The target is a cyclic nucleotide-binding domain-containing protein from Pseudomonadota.

Target sequence: MTQQSIEDYLSTHAFFSELDKQSKKFLSDTAGVVNIKQGDVLFKLGTSADKFYLLKSGAISVQVPALEGPSLEIQKLKAGQMLGWSWLIPPYRWNFQARALEDSELLEFDGSIILAHCEEEPAFGYAVLKLFAGLMSERLDRARQKTMDQWEPAGFA

Starting minibinder: SMLAALFYKYQAELLREAVEKSEKLTESQKRAYRRALQVTYDQFESGDFTDEEREMFDALRDDIISRLR

The two are predicted to dock like this:
């Protein structure tokens, strides 16, 4: 993908589309494209987290890696979903593993560059903080909704 | 901060899924982890938490992961 096509993609995204044009351009200018094949590991448990990802196509499995046998899948991500939150929170290390379930294309963003810009440009910083709060809140709501869909009636005494 | 609280609540939900799916834990271990994770989740629900609460979560996460690996 070109940088212009990255900016165009962000403009179609439910959350990133709400950023102003300059902020979207900055994000697109710092982004790269990563293509990974089915079965490849995107990031490993315990390694440094300084990037985040937006899944454009394919599917990613968030896993607890096993010492023997298959890894334990705890979440499956699909196109449009963001991946990688540990770059925001000390000690900035991945708490899980991410593996491609099929050939996948991701946007990769450098968290250090984005955080530096947030400090330099307070309006950008506010917009990005609000963006990430919304994305994280939506992800948490989806996880809680899945738990509630498995809920047993409270009246079971 | 609000982002940190959201992060830890989300991590707790992921760990809960891992505990429930595991074939390596006994039912007694699952009950214990389920309770500990709920306590930790509730601590982060307000969005205002201490370093001690964060450290407690980190220790719980590491313990769970080591048993699941």
């Amino acid at each position: 993908m070109t940088q212009q096509s990255i900016e165009d993609y962000l403009s179609t995204h439910a959350f990133f589309s709400e950023l102003d044009k300059q902020s979207k351009k900055f994000l697109s200018d710092t982004a790269g494209v990563v293509n990974i094949k089915q079965g490849d590991v995107l990031f490993k448990l315990g390694t440094s987290a300084d990037k985040f990802y937006l899944l454009k196509s394919g599917a990613i499995s968030v896993q607890v890696p096993a010492l023997e046998g298959p890894s334990l899948e705890i979440q499956k991500l699909k196109a449009g979903q963001m991946l990688g939150w540990s770059w925001l929170i000390p000690p900035y290390r991945w708490n899980f593993q991410a593996r491609a379930l099929e050939d996948s294309e991701l946007l990769e963003f450098d968290g250090s560059i984005i955080l530096a810009h947030c400090e330099e440009e307070p309006a950008f910083g506010y917009a990005v903080l609000k963006l990430f709060a919304g994305l994280m809140s939506e992800r948490l709501d989806r996880a809680r909704q899945k738990t509630m869909d498995q809920w047993e009636p409270a009246g079971f005494a | 901060s609000m982002l940190a609280a959201l992060f830890y609540k989300y991590q707790a939900e992921l760990l809960r899924e891992a505990v429930e799916k595991s074939e390596k834990l006994t039912e007694s271990q699952k009950r214990a982890y389920r309770r500990a994770l709920q306590v930790t989740y509730d601590q982060f629900e307000s969005g205002d938490f201490t370093d001690e609460e964060r450290e407690m979560f980190d220790a719980l996460r590491d313990d769970i992961i080591s048993r699941l690996r």

Every structure here, and every gain, loss or tie in binding, is computed rather than measured.

Binder Leu15 rests on target Phe96, and binder Ser22 grazes target Leu72. True or false: Leu15Met/Ser22Leu changes predicted binding very little relative to the template, meaning the best design so far.

Prediction: False; binding deteriorates sharply. The mutant has no reliable pose, so contacts cannot show which mutation is responsible.

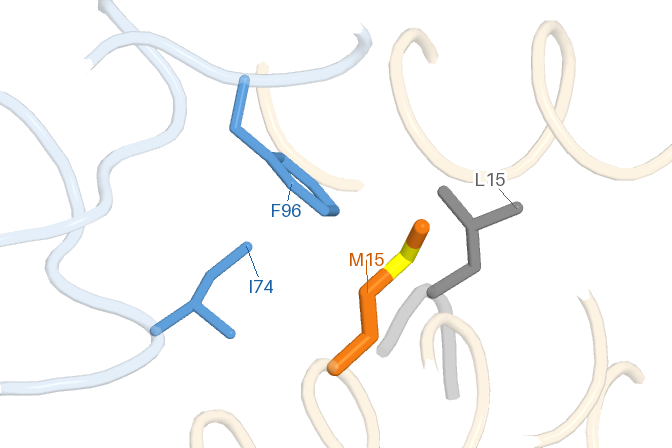
Leu15Met beside target Ile74 and Phe96, with the old side chain gray, the new one orange and target residues blue. Dashes in these pictures mark polar contacts in a single prediction; only those that persist from model to model count as bonds in the text.

Binder Leu6 touches target Ala133 and Met136, while binder Phe7 meets target Trp85, Ser86, Ile89 and Met136. Would Leu6Ile/Phe7Leu be expected to bind any differently from the template?

Prediction: No, essentially no differently. Ile6 keeps the same partners and Leu7 trades target Ser86 for Leu88, suggesting that this greasy patch accepts several shapes.

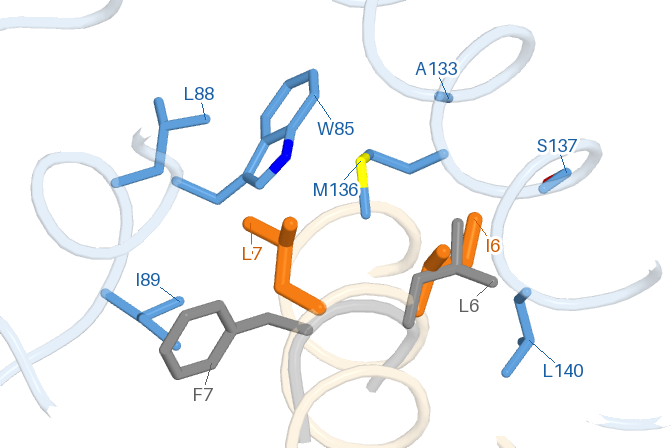
Leu6Ile/Phe7Leu among target Trp85, Leu88, Ile89, Ala133 and Met136.

Binder Tyr41 lies against target Arg144 and hydrogen-bonds to it; binder Glu45 has no lasting contact. True or false: Tyr41Trp/Glu45Asp is predicted to bind less tightly than the template.

Prediction: False; binding is roughly equal. Trp41 covers target Leu140 and Arg144, perhaps offsetting the lost hydrogen bond, and Asp45 stays unengaged.

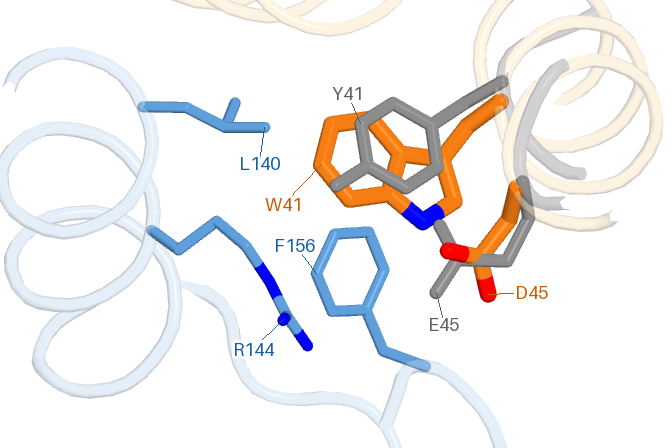
Tyr41Trp/Glu45Asp with target Leu140, Arg144 and Phe156.

Binder Phe7 sits against target Trp85, Ser86, Ile89 and Met136, and binder Gln11 hydrogen-bonds to target Asn95. Does Phe7Tyr/Gln11Asn compromise modelled binding?

Prediction: No, it is an improvement, and this mutant becomes the template. Tyr7 keeps the packing and adds hydrogen bonds to target Ser86 and Asn95, while Asn11 preserves the bond Gln11 made. The hydroxyl probably satisfies polar groups bordering the greasy patch, though neither mutation is tested alone.

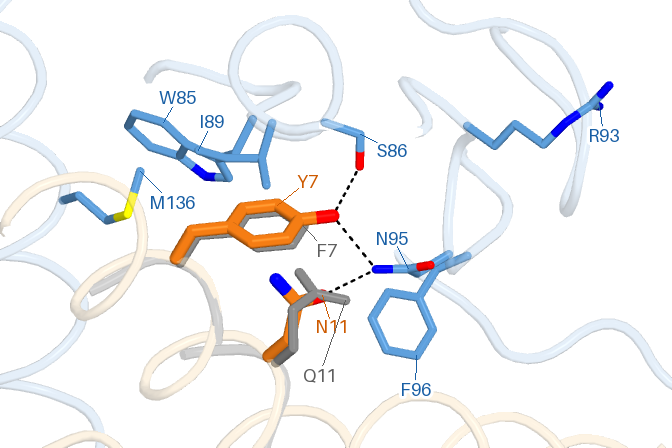
Phe7Tyr/Gln11Asn near target Trp85, Ser86, Ile89 and Asn95.

Binder Glu17 leans on target Ile74, and binder Tyr41 on target Arg144. In computed binding, is Glu17Ile/Tyr41Phe an improvement or a regression over the template?

Prediction: A regression. Ile17 meets target Ala143, Phe41 loses steady contact, and the binder shifts, parting its Leu14 from target Phe96. Either mutation could be the cause.

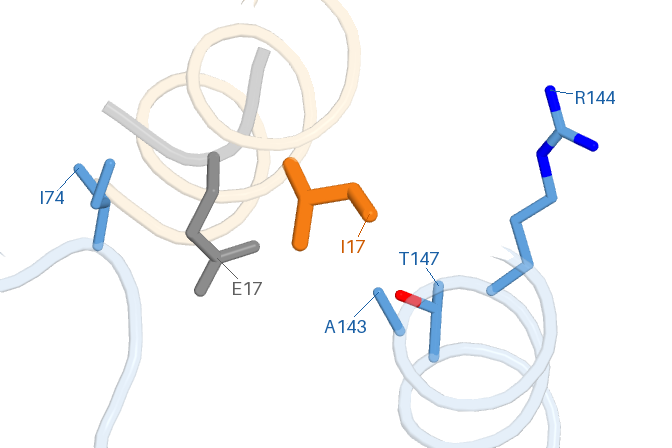
Glu17Ile with target Ile74, Ala143, Arg144 and Thr147.

Binder Glu13 touches target Ala143 and forms a salt bridge with Arg144; binder Glu20 has no regular partner. True or false: Glu13Met/Glu20Gly changes predicted binding very little.

Prediction: False; binding deteriorates greatly. Met13 reaches target Leu140, Ala143, Arg144 and Thr147, but the salt bridge goes and the pose moves. Flexible glycine may destabilize the binder's first helix.

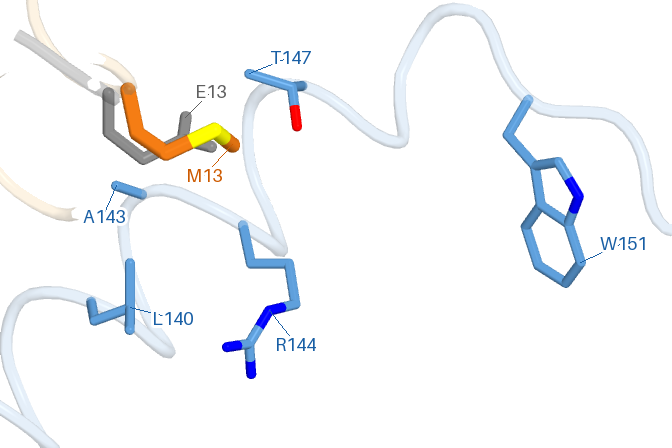
Glu13Met amid target Leu140, Ala143, Arg144 and Thr147.

Binder Leu3 nestles against target Leu88, Phe132 and Ala133, and binder Lys21 hydrogen-bonds to the backbone of target Glu73. Would Leu3Ile/Lys21Asn alter modelled binding?

Prediction: No, hardly at all. Ile3 retains those neighbors, while Asn21 only brushes target Leu72. The backbone bond may be dispensable, or offset by a new one between binder Glu13 and target Thr147.

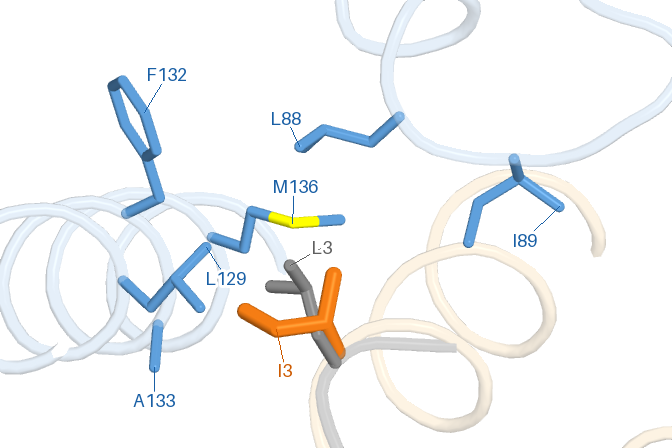
Leu3Ile beside target Leu88, Phe132 and Ala133.

Binder Ala4 skims target Ile89, and binder Tyr41 rests on target Arg144. True or false: Ala4Gly/Tyr41Trp is expected to bind less tightly than the template.

Prediction: False; the two are about level. Gly4 remains marginal, and Trp41 again adds target Leu140. Glycine may cost little so near the helix's start.

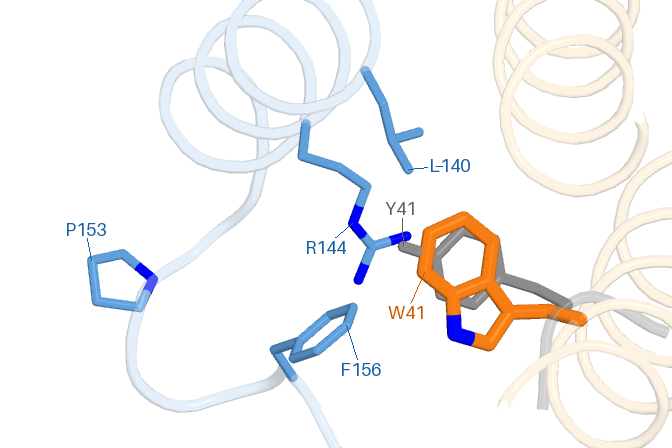
Tyr41Trp near target Leu140, Arg144, Pro153 and Phe156.

Binder Leu14 fits among target Ile74, Gln75 and Phe96, whereas binder Glu45 is unengaged. Does Leu14His/Glu45Leu compromise predicted binding?

Prediction: Yes, severely, and no dependable pose emerges. Polar histidine probably suits this largely hydrophobic site poorly, although Leu45 may contribute.

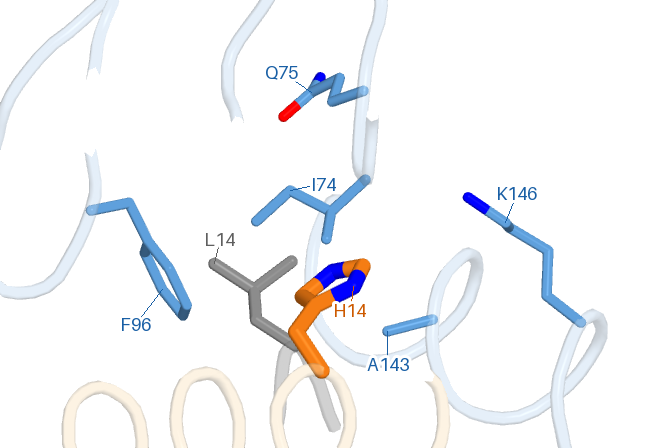
Leu14His with target Ile74, Gln75 and Phe96.

Binder Ser22, in a loop, lightly contacts target Leu72; binder Asp42 has no stable partner. Is Ser22Val/Asp42Gln a predicted improvement or regression?

Prediction: A large regression, with no trustworthy pose to explain it. Both mutants placing a hydrophobic residue at 22 fare badly, hinting that the loop prefers serine, but each carries a second mutation.

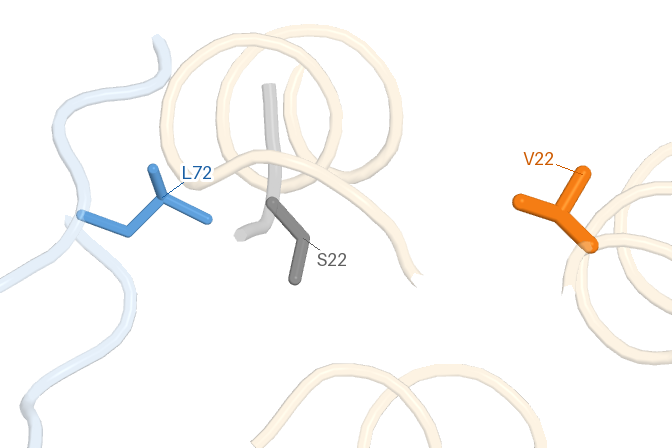
Ser22Val beside target Leu72, with the mutant laid onto the template's pose.

Binder Leu3 contacts target Leu88, Phe132 and Ala133, and binder Gln38 just reaches target Arg144. True or false: Leu3Phe/Gln38Arg changes computed binding very little.

Prediction: True. Phe3 spreads over target Trp85, Leu88, Ile89, Phe132 and Met136, and Arg38 meets target Trp151. The broader contact brings no evident benefit, perhaps because leucine already suffices.

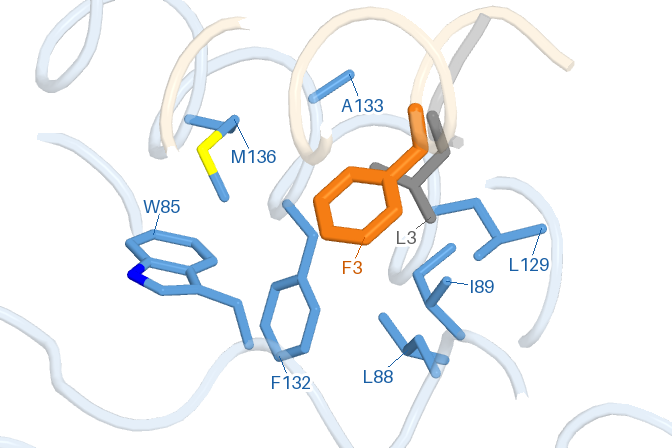
Leu3Phe among target Trp85, Leu88, Ile89, Phe132 and Met136.

Binder Tyr10 hydrogen-bonds to target Gln75 and Arg139 and presses against Trp85 and Arg139; binder Glu45 holds no contact. Would Tyr10Ala/Glu45Ile be expected to bind differently from the template?

Prediction: Yes, far more weakly. Ala10 merely grazes target Leu140, and Ile45 finds no partner. Losing both ring and hydroxyl likely removes an anchor.

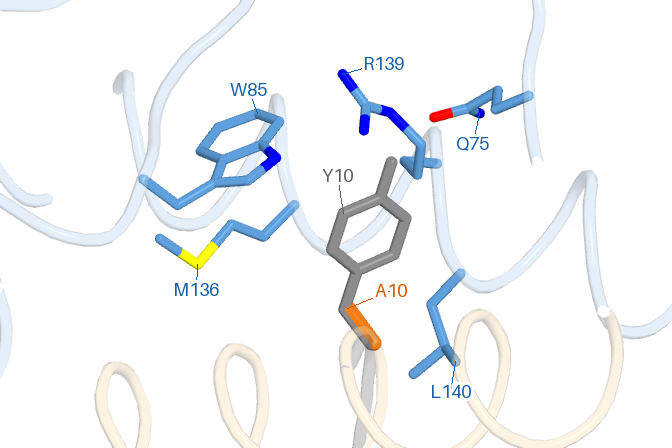
Tyr10Ala with target Gln75, Trp85, Arg139 and Leu140.

Glu53 and Asp58, on the binder's third helix, make no sustained target contact. True or false: Glu53Asn/Asp58Tyr is predicted to bind less tightly than the template.

Prediction: False; it binds more tightly and becomes the template. Tyr58 lies against target Pro91 and hydrogen-bonds to the backbone of target Pro90, while Asn53 stays free. Aromatic rings pair well with proline, so this foothold is a plausible reason, though the mutations are not separated.

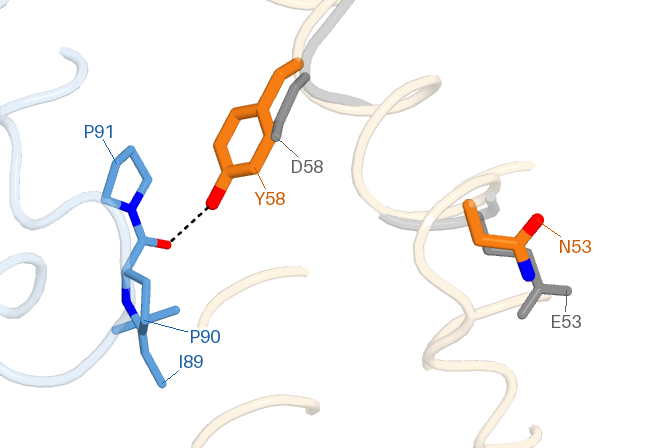
Glu53Asn/Asp58Tyr with target Ile89, Pro90 and Pro91.

Binder Glu13 now touches target Leu140 and Arg144 and hydrogen-bonds to Thr147; binder Glu17 touches target Ile74 and forms a salt bridge with Lys146. Does Glu13Met/Glu17Ile compromise modelled binding?

Prediction: No, it improves binding and is carried forward as the template. Met13 contacts target Ala143, Arg144, Thr147 and Phe156, and Ile17 contacts target Ile74, Ala143, Lys146 and Trp151. Nonpolar burial apparently outweighs the lost polar bonds. The earlier setbacks with these mutations may therefore reflect their partners, Glu20Gly and Tyr41Phe, or the two may need each other.

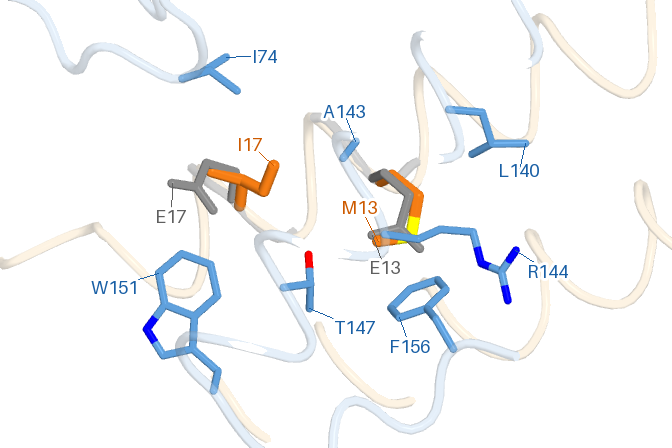
Glu13Met/Glu17Ile amid target Ile74, Ala143, Arg144, Trp151 and Phe156.

Binder Glu20 and Lys21 both touch target Trp151. Lys21 also meets target Leu72, bonds to the Glu73 backbone and sits near the like charge of target Lys146. Is Glu20Gly/Lys21Glu a computed improvement or regression?

Prediction: A steep regression. Glu21 gains a salt bridge with target Lys146, but Gly20 loses contact and the binder is displaced. Glycine at 20 is again a suspect, possibly loosening the helix.

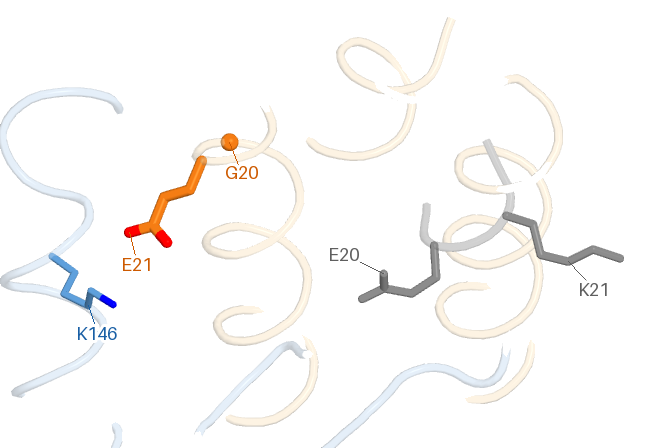
Glu20Gly/Lys21Glu near target Lys146, with the template laid onto the mutant's pose.

Binder Thr40 and Asp63, on the second and third helices, lack steady target contacts. True or false: Thr40Leu/Asp63Glu changes predicted binding very little.

Prediction: True. Neither replacement engages the target, which probably explains the tie.

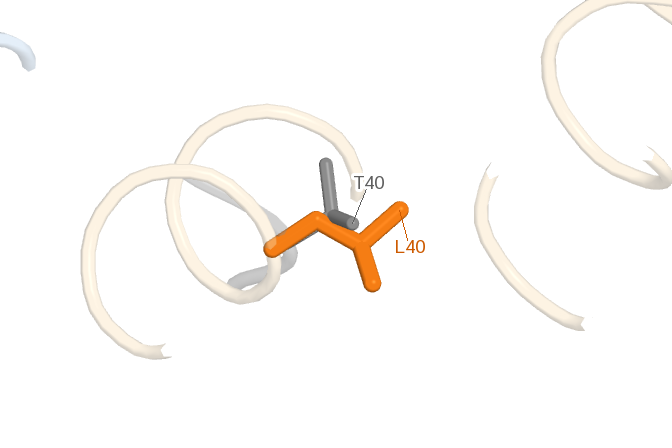
Thr40Leu, with no target residue close enough to draw.

Binder Lys9 lies along target Leu140, and binder Tyr41 now against target Phe156. Would Lys9Arg/Tyr41Phe be expected to bind differently from the template?

Prediction: Yes, much more weakly. Arg9 turns to target Phe156, Phe41 disengages and the pose changes. Both Phe41 mutants lose ground while both Trp41 mutants hold level, so a hydrogen-bond donor on the ring may matter, although Arg9 could share the blame.

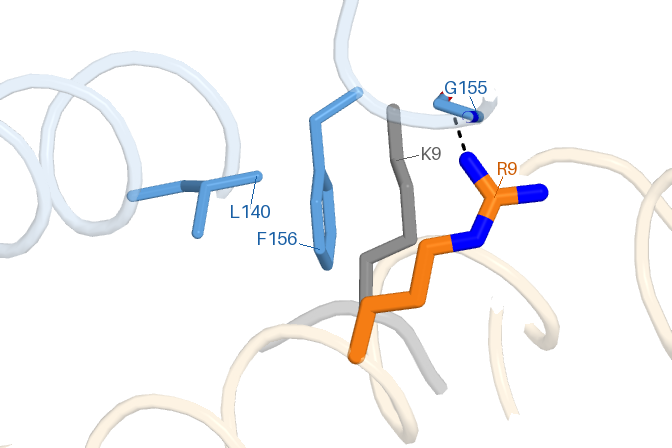
Lys9Arg beside target Leu140, Gly155 and Phe156.

Binder Ala4 brushes target Ile89, and binder Leu14 sits against target Ile74 and Phe96. True or false: Ala4Val/Leu14Gly is predicted to bind less tightly than the template.

Prediction: True, it binds less tightly. Val4 stays peripheral and Gly14 scarcely reaches either former partner, probably leaving a hydrophobic gap and a floppier helix.

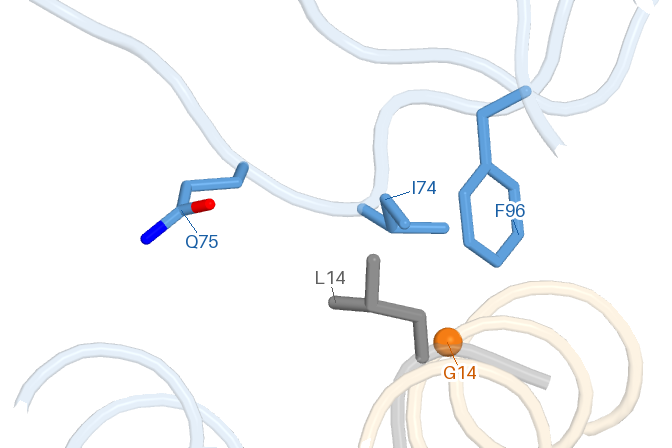
Leu14Gly with target Ile74, Gln75 and Phe96.

The best design overall carries Phe7Tyr/Gln11Asn/Glu13Met/Glu17Ile/Glu53Asn/Asp58Tyr. It has a confidently modelled interface and is predicted to bind far better than the starting design.

Final sequence: SMLAALYYKYNAMLLRIAVEKSEKLTESQKRAYRRALQVTYDQFESGDFTDENREMFYALRDDIISRLR

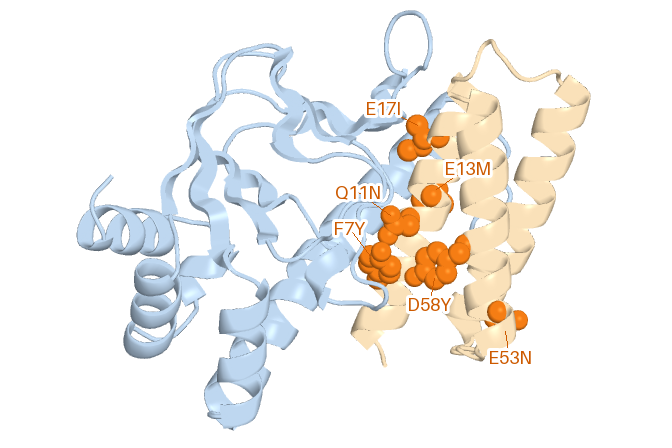
The final complex, with the target pale blue, the binder pale orange and side chains that differ from the start as orange spheres.

What does this target want from a binder? The predictions favor an interface carried mainly by the first helix. Hydrophobic side chains at binder positions 3 and 6 cover the area around target Ala133, with some freedom of shape. Tyrosines at 7 and 10 combine packing with hydrogen bonds, the first to target Ser86 and Asn95, the second to target Gln75 and Arg139, and binder Asn11 adds a bond to target Asn95. Further along, binder Met13, Leu14 and Ile17 present a nonpolar face to target Ile74, Phe96, Ala143 and Trp151. On the other helices, the favored residues are tyrosine at 58 and tyrosine or tryptophan at 41.

The predictions argue against alanine at binder position 10, histidine or glycine at 14, glycine at 20, hydrophobic residues at 22 and phenylalanine at 41. Each of these warnings is an inference from paired mutations.